# Fitting a minibinder to a Holliday junction resolvase

How does a small helical protein cover a surface where oily side chains lie among charges and backbone polar groups? Burying nonpolar surface is generally favorable, but any polar group buried with it gives up water and needs compensation. This is the problem posed by our site on a Holliday junction resolvase from Planctomycetota. All structures here, and all judgments of whether a change helps, harms or preserves binding, are computed rather than measured.

The target, possibly one domain of the full protein: MADRSIHYEAAFEDYLRARGWPYVAVDETRKAIFGAAKIKSFDFLVYSQSGPNLLTDVKGRKFPDAVPGRKRGASRAWENWVTREDVEGLAEWEKVFGADFRAALVFAYWLQGPPQRAPFEDVHCFRDRHYAFRAIPLAEYVALARPRSQRWQTLAAPADQFSRAARDIAELL

The starting minibinder, 74 residues long: MTQQELAKLLLEKIIKIAEELENGDAELSKEEAKYIVVILEELKDENEEEDEEFKKDVKQAIKYFIEFIKELEQ

This is the structural model for those sequences.
Amino acid sequence: MADRSIHYEAAFEDYLRARGWPYVAVDETRKAIFGAAKIKSFDFLVYSQSGPNLLTDVKGRKFPDAVPGRKRGASRAWENWVTREDVEGLAEWEKVFGADFRAALVFAYWLQGPPQRAPFEDVHCFRDRHYAFRAIPLAEYVALARPRSQRWQTLAAPADQFSRAARDIAELL
Amino acid sequence: MTQQELAKLLLEKIIKIAEELENGDAELSKEEAKYIVVILEELKDENEEEDEEFKKDVKQAIKYFIEFIKELEQ
């Protein structure tokens, strides 16, 4: 039985390994042991040869199937909400690490239908699930984001703007 | 760049953060310091087979941040 949050991070790690990109992963079990489980931070530090290294926070989301003749699922595509705490925490780490590092959100989209119906060119298969990883620098996300829930302190970017701004991780490396 | 080269780059950055803290040029919360210790433990464990100087420097950095955390708790 797969842990629902762990499979997204494991899939992203497998993707980084498959692409041969150097990274440092932060282990959730070790965070708990050292009393750091509550801090909002990055999950992976990924080397970039073209610009700042990435401090990445992975957010797992289901991506609905685009069934022919049905339009309701399309409006739920590109789910990209995060909490204000996620944003503030990741921004603080960008400040701590300085100009050679850049914060990015990585949305790990678990495709609920066949990859051929999804709007992604780079689809990664891990343990019989298909994922598309879409990255956006934190500053770009913040510029697009709007309050989503006052009660839960969440933000979200409009789906059309987000889908155009988010890109393959390779474009940031 | 290799995994080890990235690990060395990250360690170098963390040591710089420690130097800035010591000189009063930076601030770090207790929770952030704990997270840095987690990162350093990852570097230590994933690179056990690397050179002895790297391992020594990682252990020294861990010691620094452990003491930093203890001082904030007082």
């Amino acid at each position: 039985m797969a842990d629902r949050s762990i499979h997204y991070e494991a899939a992203f790690e497998d993707y980084l390994r498959a692409r041969g990109w150097p990274y440092v992963a932060v282990d959730e079990t070790r965070k708990a042991i050292f009393g750091a489980a509550k801090i909002k931070s990055f999950d992976f530090l990924v080397y970039s040869q073209s610009g700042p290294n990435l401090l990445t926070d992975v957010k797992g989301r289901k991506f609905p199937d685009a069934v022919p003749g049905r339009k309701r699922g399309a409006s739920r595509a590109w789910e990209n909400w995060v909490t204000r705490e996620d944003v503030e925490g990741l921004a603080e780490w960008e400040k701590v690490f300085g100009a050679d590092f850049r914060a990015a959100l990585v949305f790990a989209y678990w495709l609920q239908g066949p990859p051929q119906r999804a709007p992604f060119e780079d689809v990664h298969c891990f343990r019989d699930r298909h994922y598309a990883f879409r990255a956006i620098p934190l500053a770009e996300y913040v510029a697009l984001a709007r309050p989503r829930s006052q009660r839960w302190q969440t933000l979200a970017a409009p789906a059309d703007q987000f889908s155009r701004a988010a890109r393959d991780i390779a474009e940031l490396l | 760049m290799t995994q080890q080269e990235l690990a060395k780059l990250l360690l170098e950055k963390i040591i710089k953060i420690a130097e800035e803290l010591e000189n009063g040029d930076a601030e770090l919360s207790k929770e952030e310091a704990k997270y840095i210790v987690v990162i350093l433990e990852e570097l230590k464990d994933e690179n056990e087979e690397e050179d002895e100087e790297f391992k020594k420097d990682v252990k020294q950095a861990i010691k620094y941040f452990i003491e930093f955390i203890k001082e904030l708790e007082q």

Binder helix 1 lies against target P22, Y23, V24, L45, Y47, F97 and F101. Helix 2 meets target V26, F34, F42 and W93, with the charges of target D27, R30 and E92 nearby. Below, target residues are always labelled as such, and all others belong to the binder. Each candidate is made from the best design so far, called the current lead, and compared with it.

## 1. L28M + Y35E

With L28M + Y35E, the binder is predicted to bind far less readily. In helix 2, Y35 rests against target V26, K31, S41, F42 and W93 and hydrogen bonds to the backbone of target F42. Glutamate reaches only target I39, S41 and W93. In the loop, M28 merely grazes target V96, where leucine sits snugly. Trading a ring for a charge in a largely nonpolar pocket is the likely cost, although the two replacements are not separated. Neither is kept.

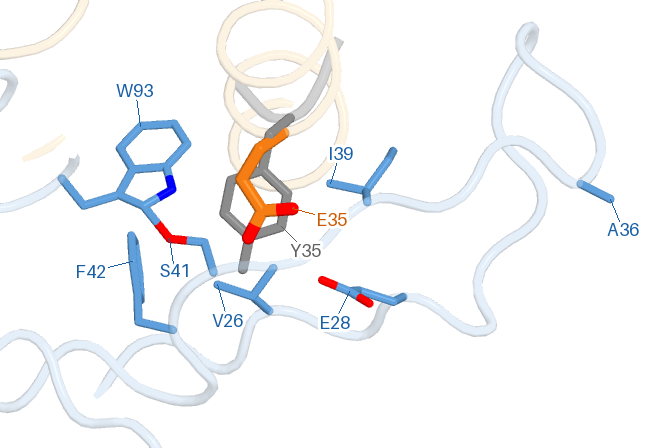
Y35E near target V26, I39, F42 and W93, with the old side chain gray, the new one orange and target residues blue. Dashes in these pictures mark polar contacts in a single prediction; the text goes by what most predictions agree on, which may be fewer bonds.

## 2. D45V

After D45V, the binder is expected to match the current lead in affinity. D45, on helix 2, forms a salt bridge with target R30, whereas valine hardly reaches it. The bridge seems to add little, perhaps because E42 also pairs with that arginine. The starting design stays.

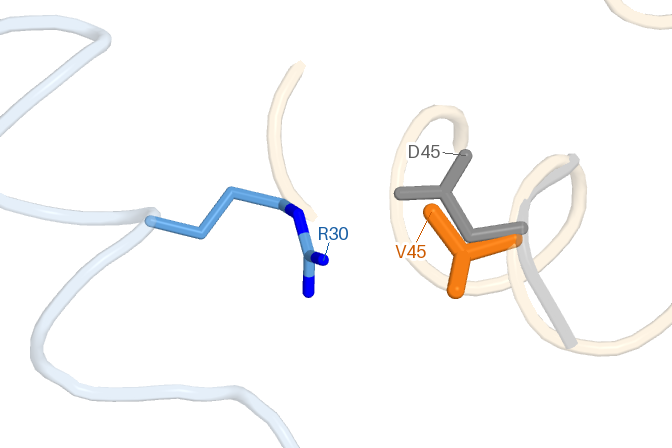
D45V beside target R30.

## 3. Q3M + L10P

When Q3M + L10P is introduced, predicted binding is greatly weakened. In helix 1 of the current lead, Q3 touches target P22 and hydrogen bonds to the backbone of target Y23, while L10 meets target V24, L45 and F97. The candidate cannot be placed reliably, so its contacts are unknown. Proline lacks the amide hydrogen that a helix needs and may distort this one, though losing Q3 could also matter. Both replacements are dropped.

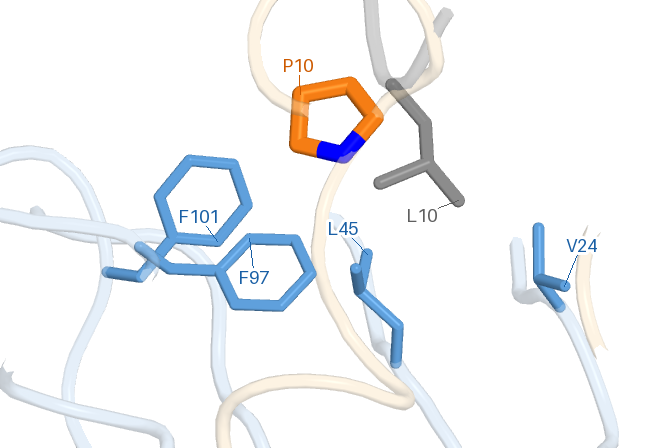
L10P laid onto the earlier design's pose, near target V24, L45, F97 and F101.

## 4. D45E

The prediction for D45E is a neutral change. Glutamate is one methylene longer than aspartate and preserves the salt bridge to target R30. The extra reach brings no evident benefit, and D45 remains.

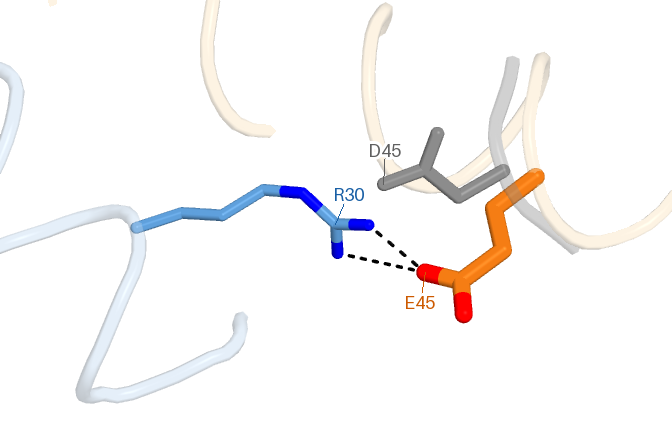
D45E beside target R30.

## 5. M1F + L6I

In this model, M1F + L6I appears to leave the binder far worse at binding. The terminal M1 ordinarily touches target Y47, and L6 in helix 1 nestles among target P22, Y23, V24, L45 and Y47. No trustworthy arrangement emerges for the candidate, so new contacts cannot explain the loss. Isoleucine branches closer to the backbone and may fit poorly, or the added ring may interfere. The current lead stands.

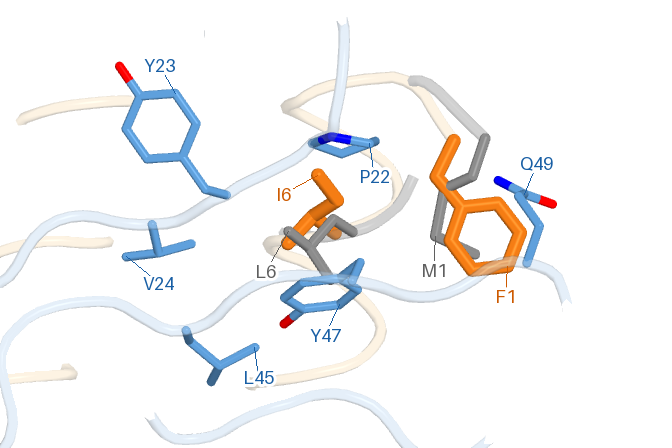
M1F + L6I with target P22, Y23, V24, L45 and Y47.

## 6. E32Q

The E32Q variant is predicted to bind more strongly. E32, in helix 2, lies against target I39 and W93 but also close to the negative charge of target E92. Glutamine has nearly the same shape without the charge, and it keeps the contact with target W93. Relief of repulsion is the likely explanation. This candidate becomes the current lead.

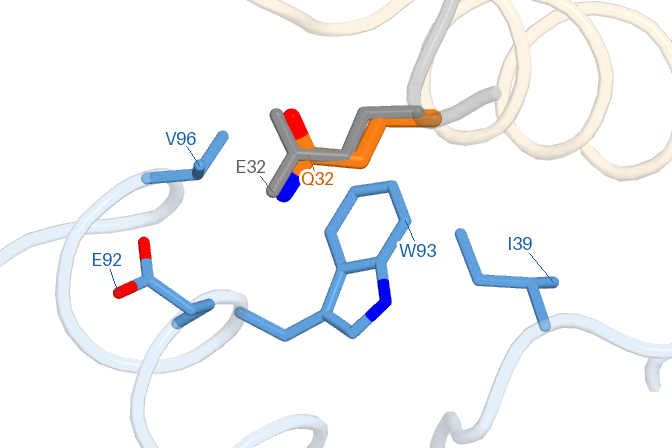
E32Q among target I39, E92, W93 and V96.

## 7. D45N

Carrying D45N, the binder is computed to bind about as before. Asparagine gives up the salt bridge and only brushes target R30, while E42 picks up contact with target V26. As with valine, removing this charge seems to cost little. The replacement is not adopted.

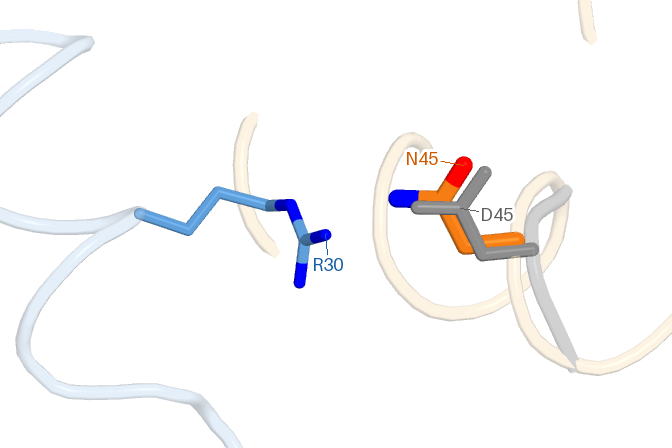
D45N beside target R30.

## 8. V38G

After V38G, we see a loss in predicted affinity. V38 fills space between helix 2 and target R30, K31 and F34, whereas glycine only skims target V26 and R30. New contacts, from K34 to target F34 and from binder I39 to target V26, apparently do not compensate. Glycine probably leaves a gap and may also loosen the helix, so valine stays.

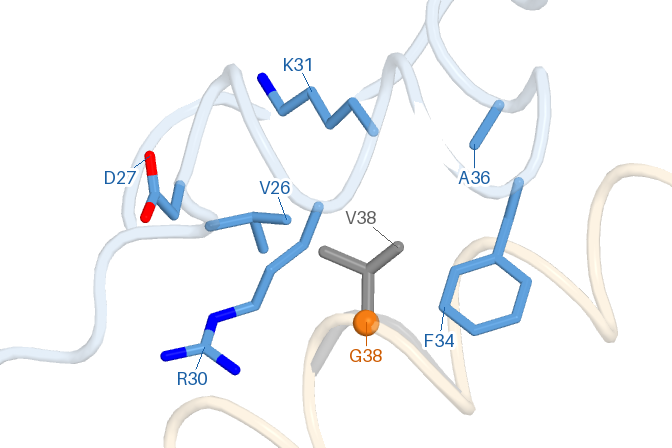
V38G near target V26, R30, K31 and F34.

## 9. I39M

When I39M enters the current lead, modelled binding is essentially unchanged. Binder I39, in helix 2, touches target F42, and methionine extends to target W93 and F97 as well. More contact need not mean a better design: ordering a flexible side chain may offset the gain. Isoleucine is retained.

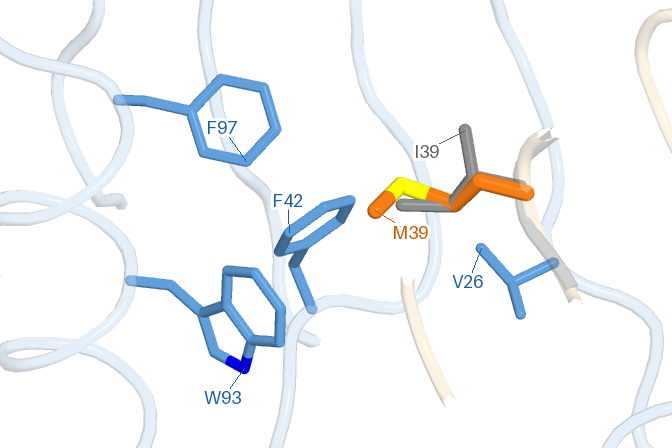
Binder I39M among target V26, F42, W93 and F97.

## 10. E41W

E41W amounts to a predicted setback. At this helix 2 position, tryptophan meets target R30 and F34 just as glutamate does, and K34 and I69 also come against target F34. These contacts do not explain the decline. The bulky ring may be awkward to accommodate, and it is not kept.

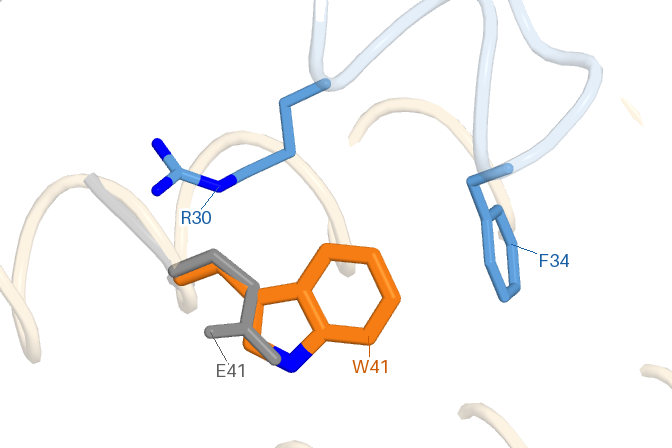
E41W beside target R30 and F34.

## 11. L6K + Q32I

In the model, L6K + Q32I leaves the binder much worse at binding. L6 contacts target P22, Y23, L45 and Y47. Of these, lysine keeps only target Y47, adding a hydrogen bond to the backbone of target S48. Nearby, M1 leaves target Y47 and Q3 loses its hydrogen bond. I32 retains target W93 and adds target V96, and among other shifts E27 forms a salt bridge with target K38. The losses point toward the charge at position 6, without isolating it. Neither replacement survives.

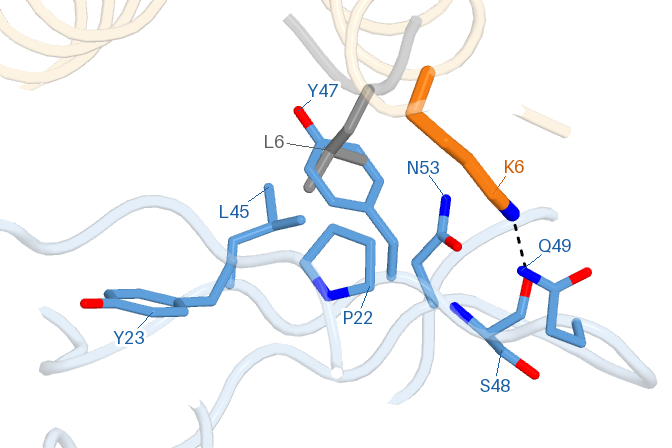
L6K near target P22, Y23, L45, Y47 and S48.

## 12. K13R + Y35F

The K13R + Y35F variant is expected to bind more strongly. In helix 1, arginine keeps lysine's contacts with target F97 and F101 and its hydrogen bond to the backbone of target F97, then adds another to that of target V96. F35 gives up target K31 and the hydrogen bond to target F42, but its ring stays among target V26, I39, S41, F42 and W93. Meanwhile, target F34 loses E41 and gains K34, along with I66 and I69 of helix 3.

Either replacement could drive the gain, but the tyrosine hydroxyl appears dispensable in this pairing. Both pass into the current lead.

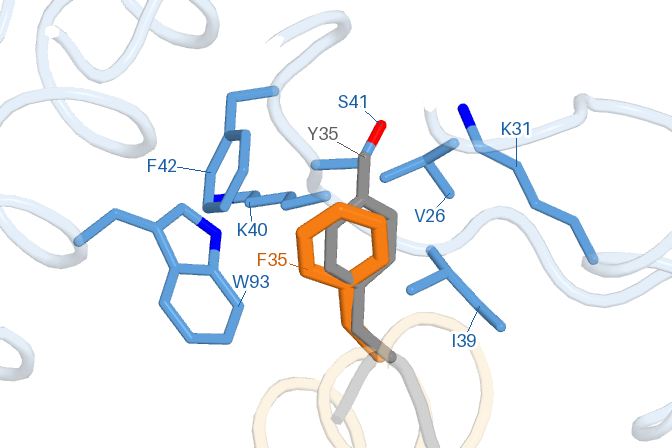
Y35F among target V26, K31, I39, S41, F42 and W93.

## 13. I17L + K34V

Given I17L + K34V, the binder is predicted to bind less readily. Position 17 in helix 1 still touches target V96, and position 34 in helix 2 still touches target F34. The losses lie elsewhere: E42 and D45 pack less closely against target R30, and I66 leaves target F34. The new shapes may shift how the helices sit. Both replacements are set aside.

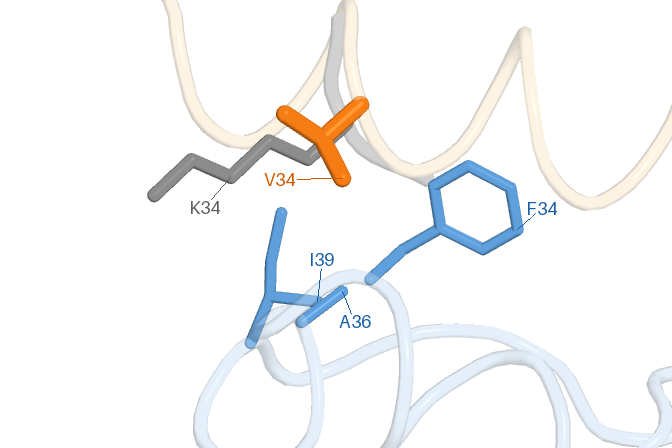
K34V near target F34, A36 and I39.

## 14. L10V + V38I

After L10V + V38I, the binder shows a gain in computed affinity. The smaller V10 keeps target L45 but releases target V24 and F97. The larger I38 adds target K31 to valine's contacts with target R30 and F34. Binder I39 now reaches target F97 and K34 reaches target I39, while E42 and D45 pack less against target R30. Trimming one helix and enlarging the other may seat the pair better, though neither replacement can be credited alone. This becomes the current lead.

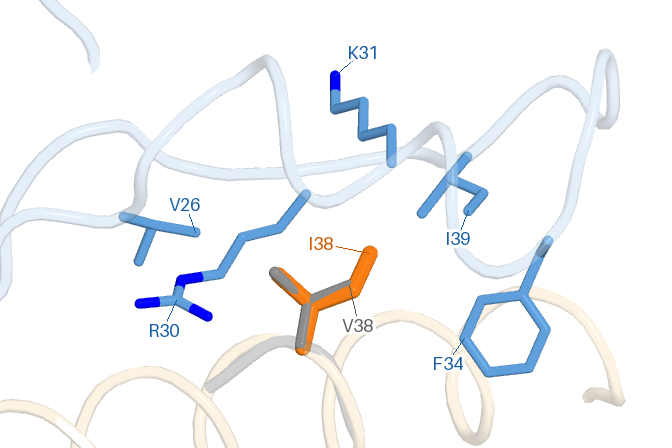
V38I near target V26, R30, K31 and F34.

## 15. Q3K + V10L

When Q3K + V10L is introduced, modelled binding weakens. Lysine finds no stable partner, forfeiting Q3's contact with target P22 and its hydrogen bond to target Y23. Restored L10 regains target V24 and F97, while binder I39 loses target F97. Either the missing hydrogen bond or the reversed packing could be responsible. The current lead is unchanged.

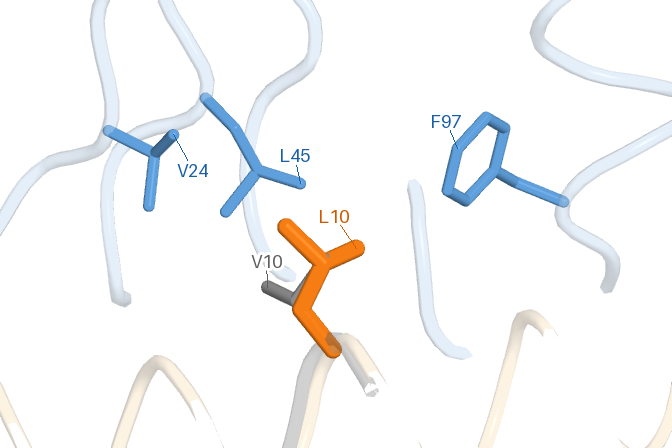
V10L with target V24, L45 and F97.

## 16. L6K + E41Q

The computed verdict on L6K + E41Q is a large setback. Lysine again touches target Y47 and hydrogen bonds to the backbone of target S48, abandoning leucine's contacts with target P22, Y23, V24 and L45. Other helix 1 contacts rearrange, and M1 loses target Y47. Q41 touches target R30 much as glutamate does. Since L6K fares badly with two different partners, it is the likely cause. Neither replacement is kept.

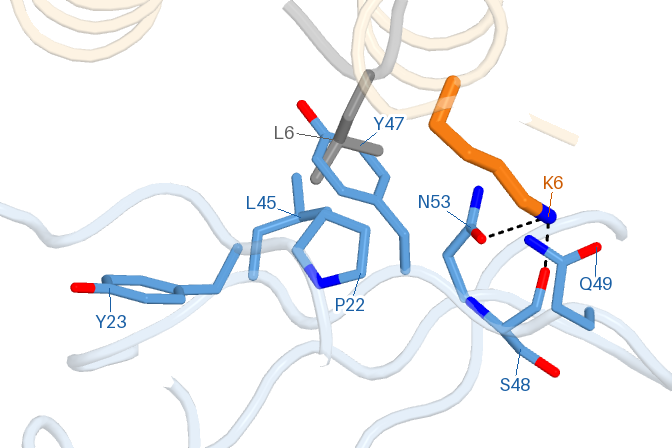
L6K with target P22, Y23, L45, Y47 and S48.

## What the target asks of a binder

The best design overall is candidate 14, which carries L10V + K13R + E32Q + Y35F + V38I. It is predicted to bind far better than the starting design, and its interface is modelled with confidence.

Its sequence: MTQQELAKLVLERIIKIAEELENGDAELSKEQAKFIVIILEELKDENEEEDEEFKKDVKQAIKYFIEFIKELEQ

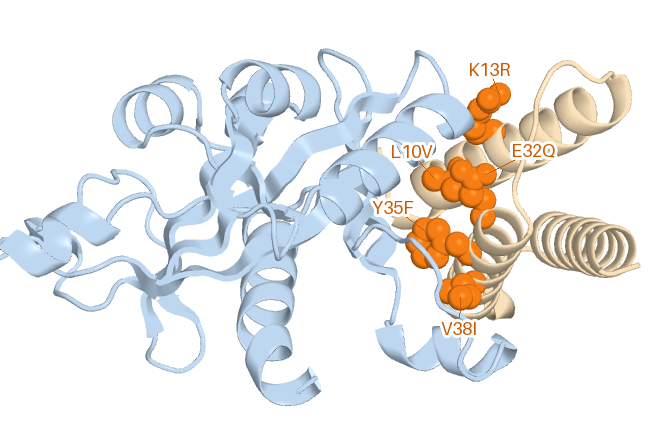
The final complex, with the target pale blue, the binder pale orange and side chains that differ from the start as orange spheres.

The predictions favor nonpolar anchors on two helices. On helix 1, they favor leucine at position 6, against the patch around target V24, L45 and Y47. Backbone hydrogen bonds flank this anchor, from Q3 to target Y23 and from R13 to target V96 and F97. On helix 2, they favor an aromatic ring at position 35 beside target F42 and W93, a branched aliphatic side chain at 38 against target F34, and neutral glutamine at 32 near target E92. Only E32Q is shown to help by itself; R13 with F35, and V10 with I38, are supported as pairs.

Position 45 tolerates keeping or losing its salt bridge, and position 39 accepts isoleucine or methionine. The predictions disfavor a negative charge at 32, glycine at 38 and tryptophan at 41. Paired replacements also warn against lysine at 6, glutamate at 35 and proline within helix 1.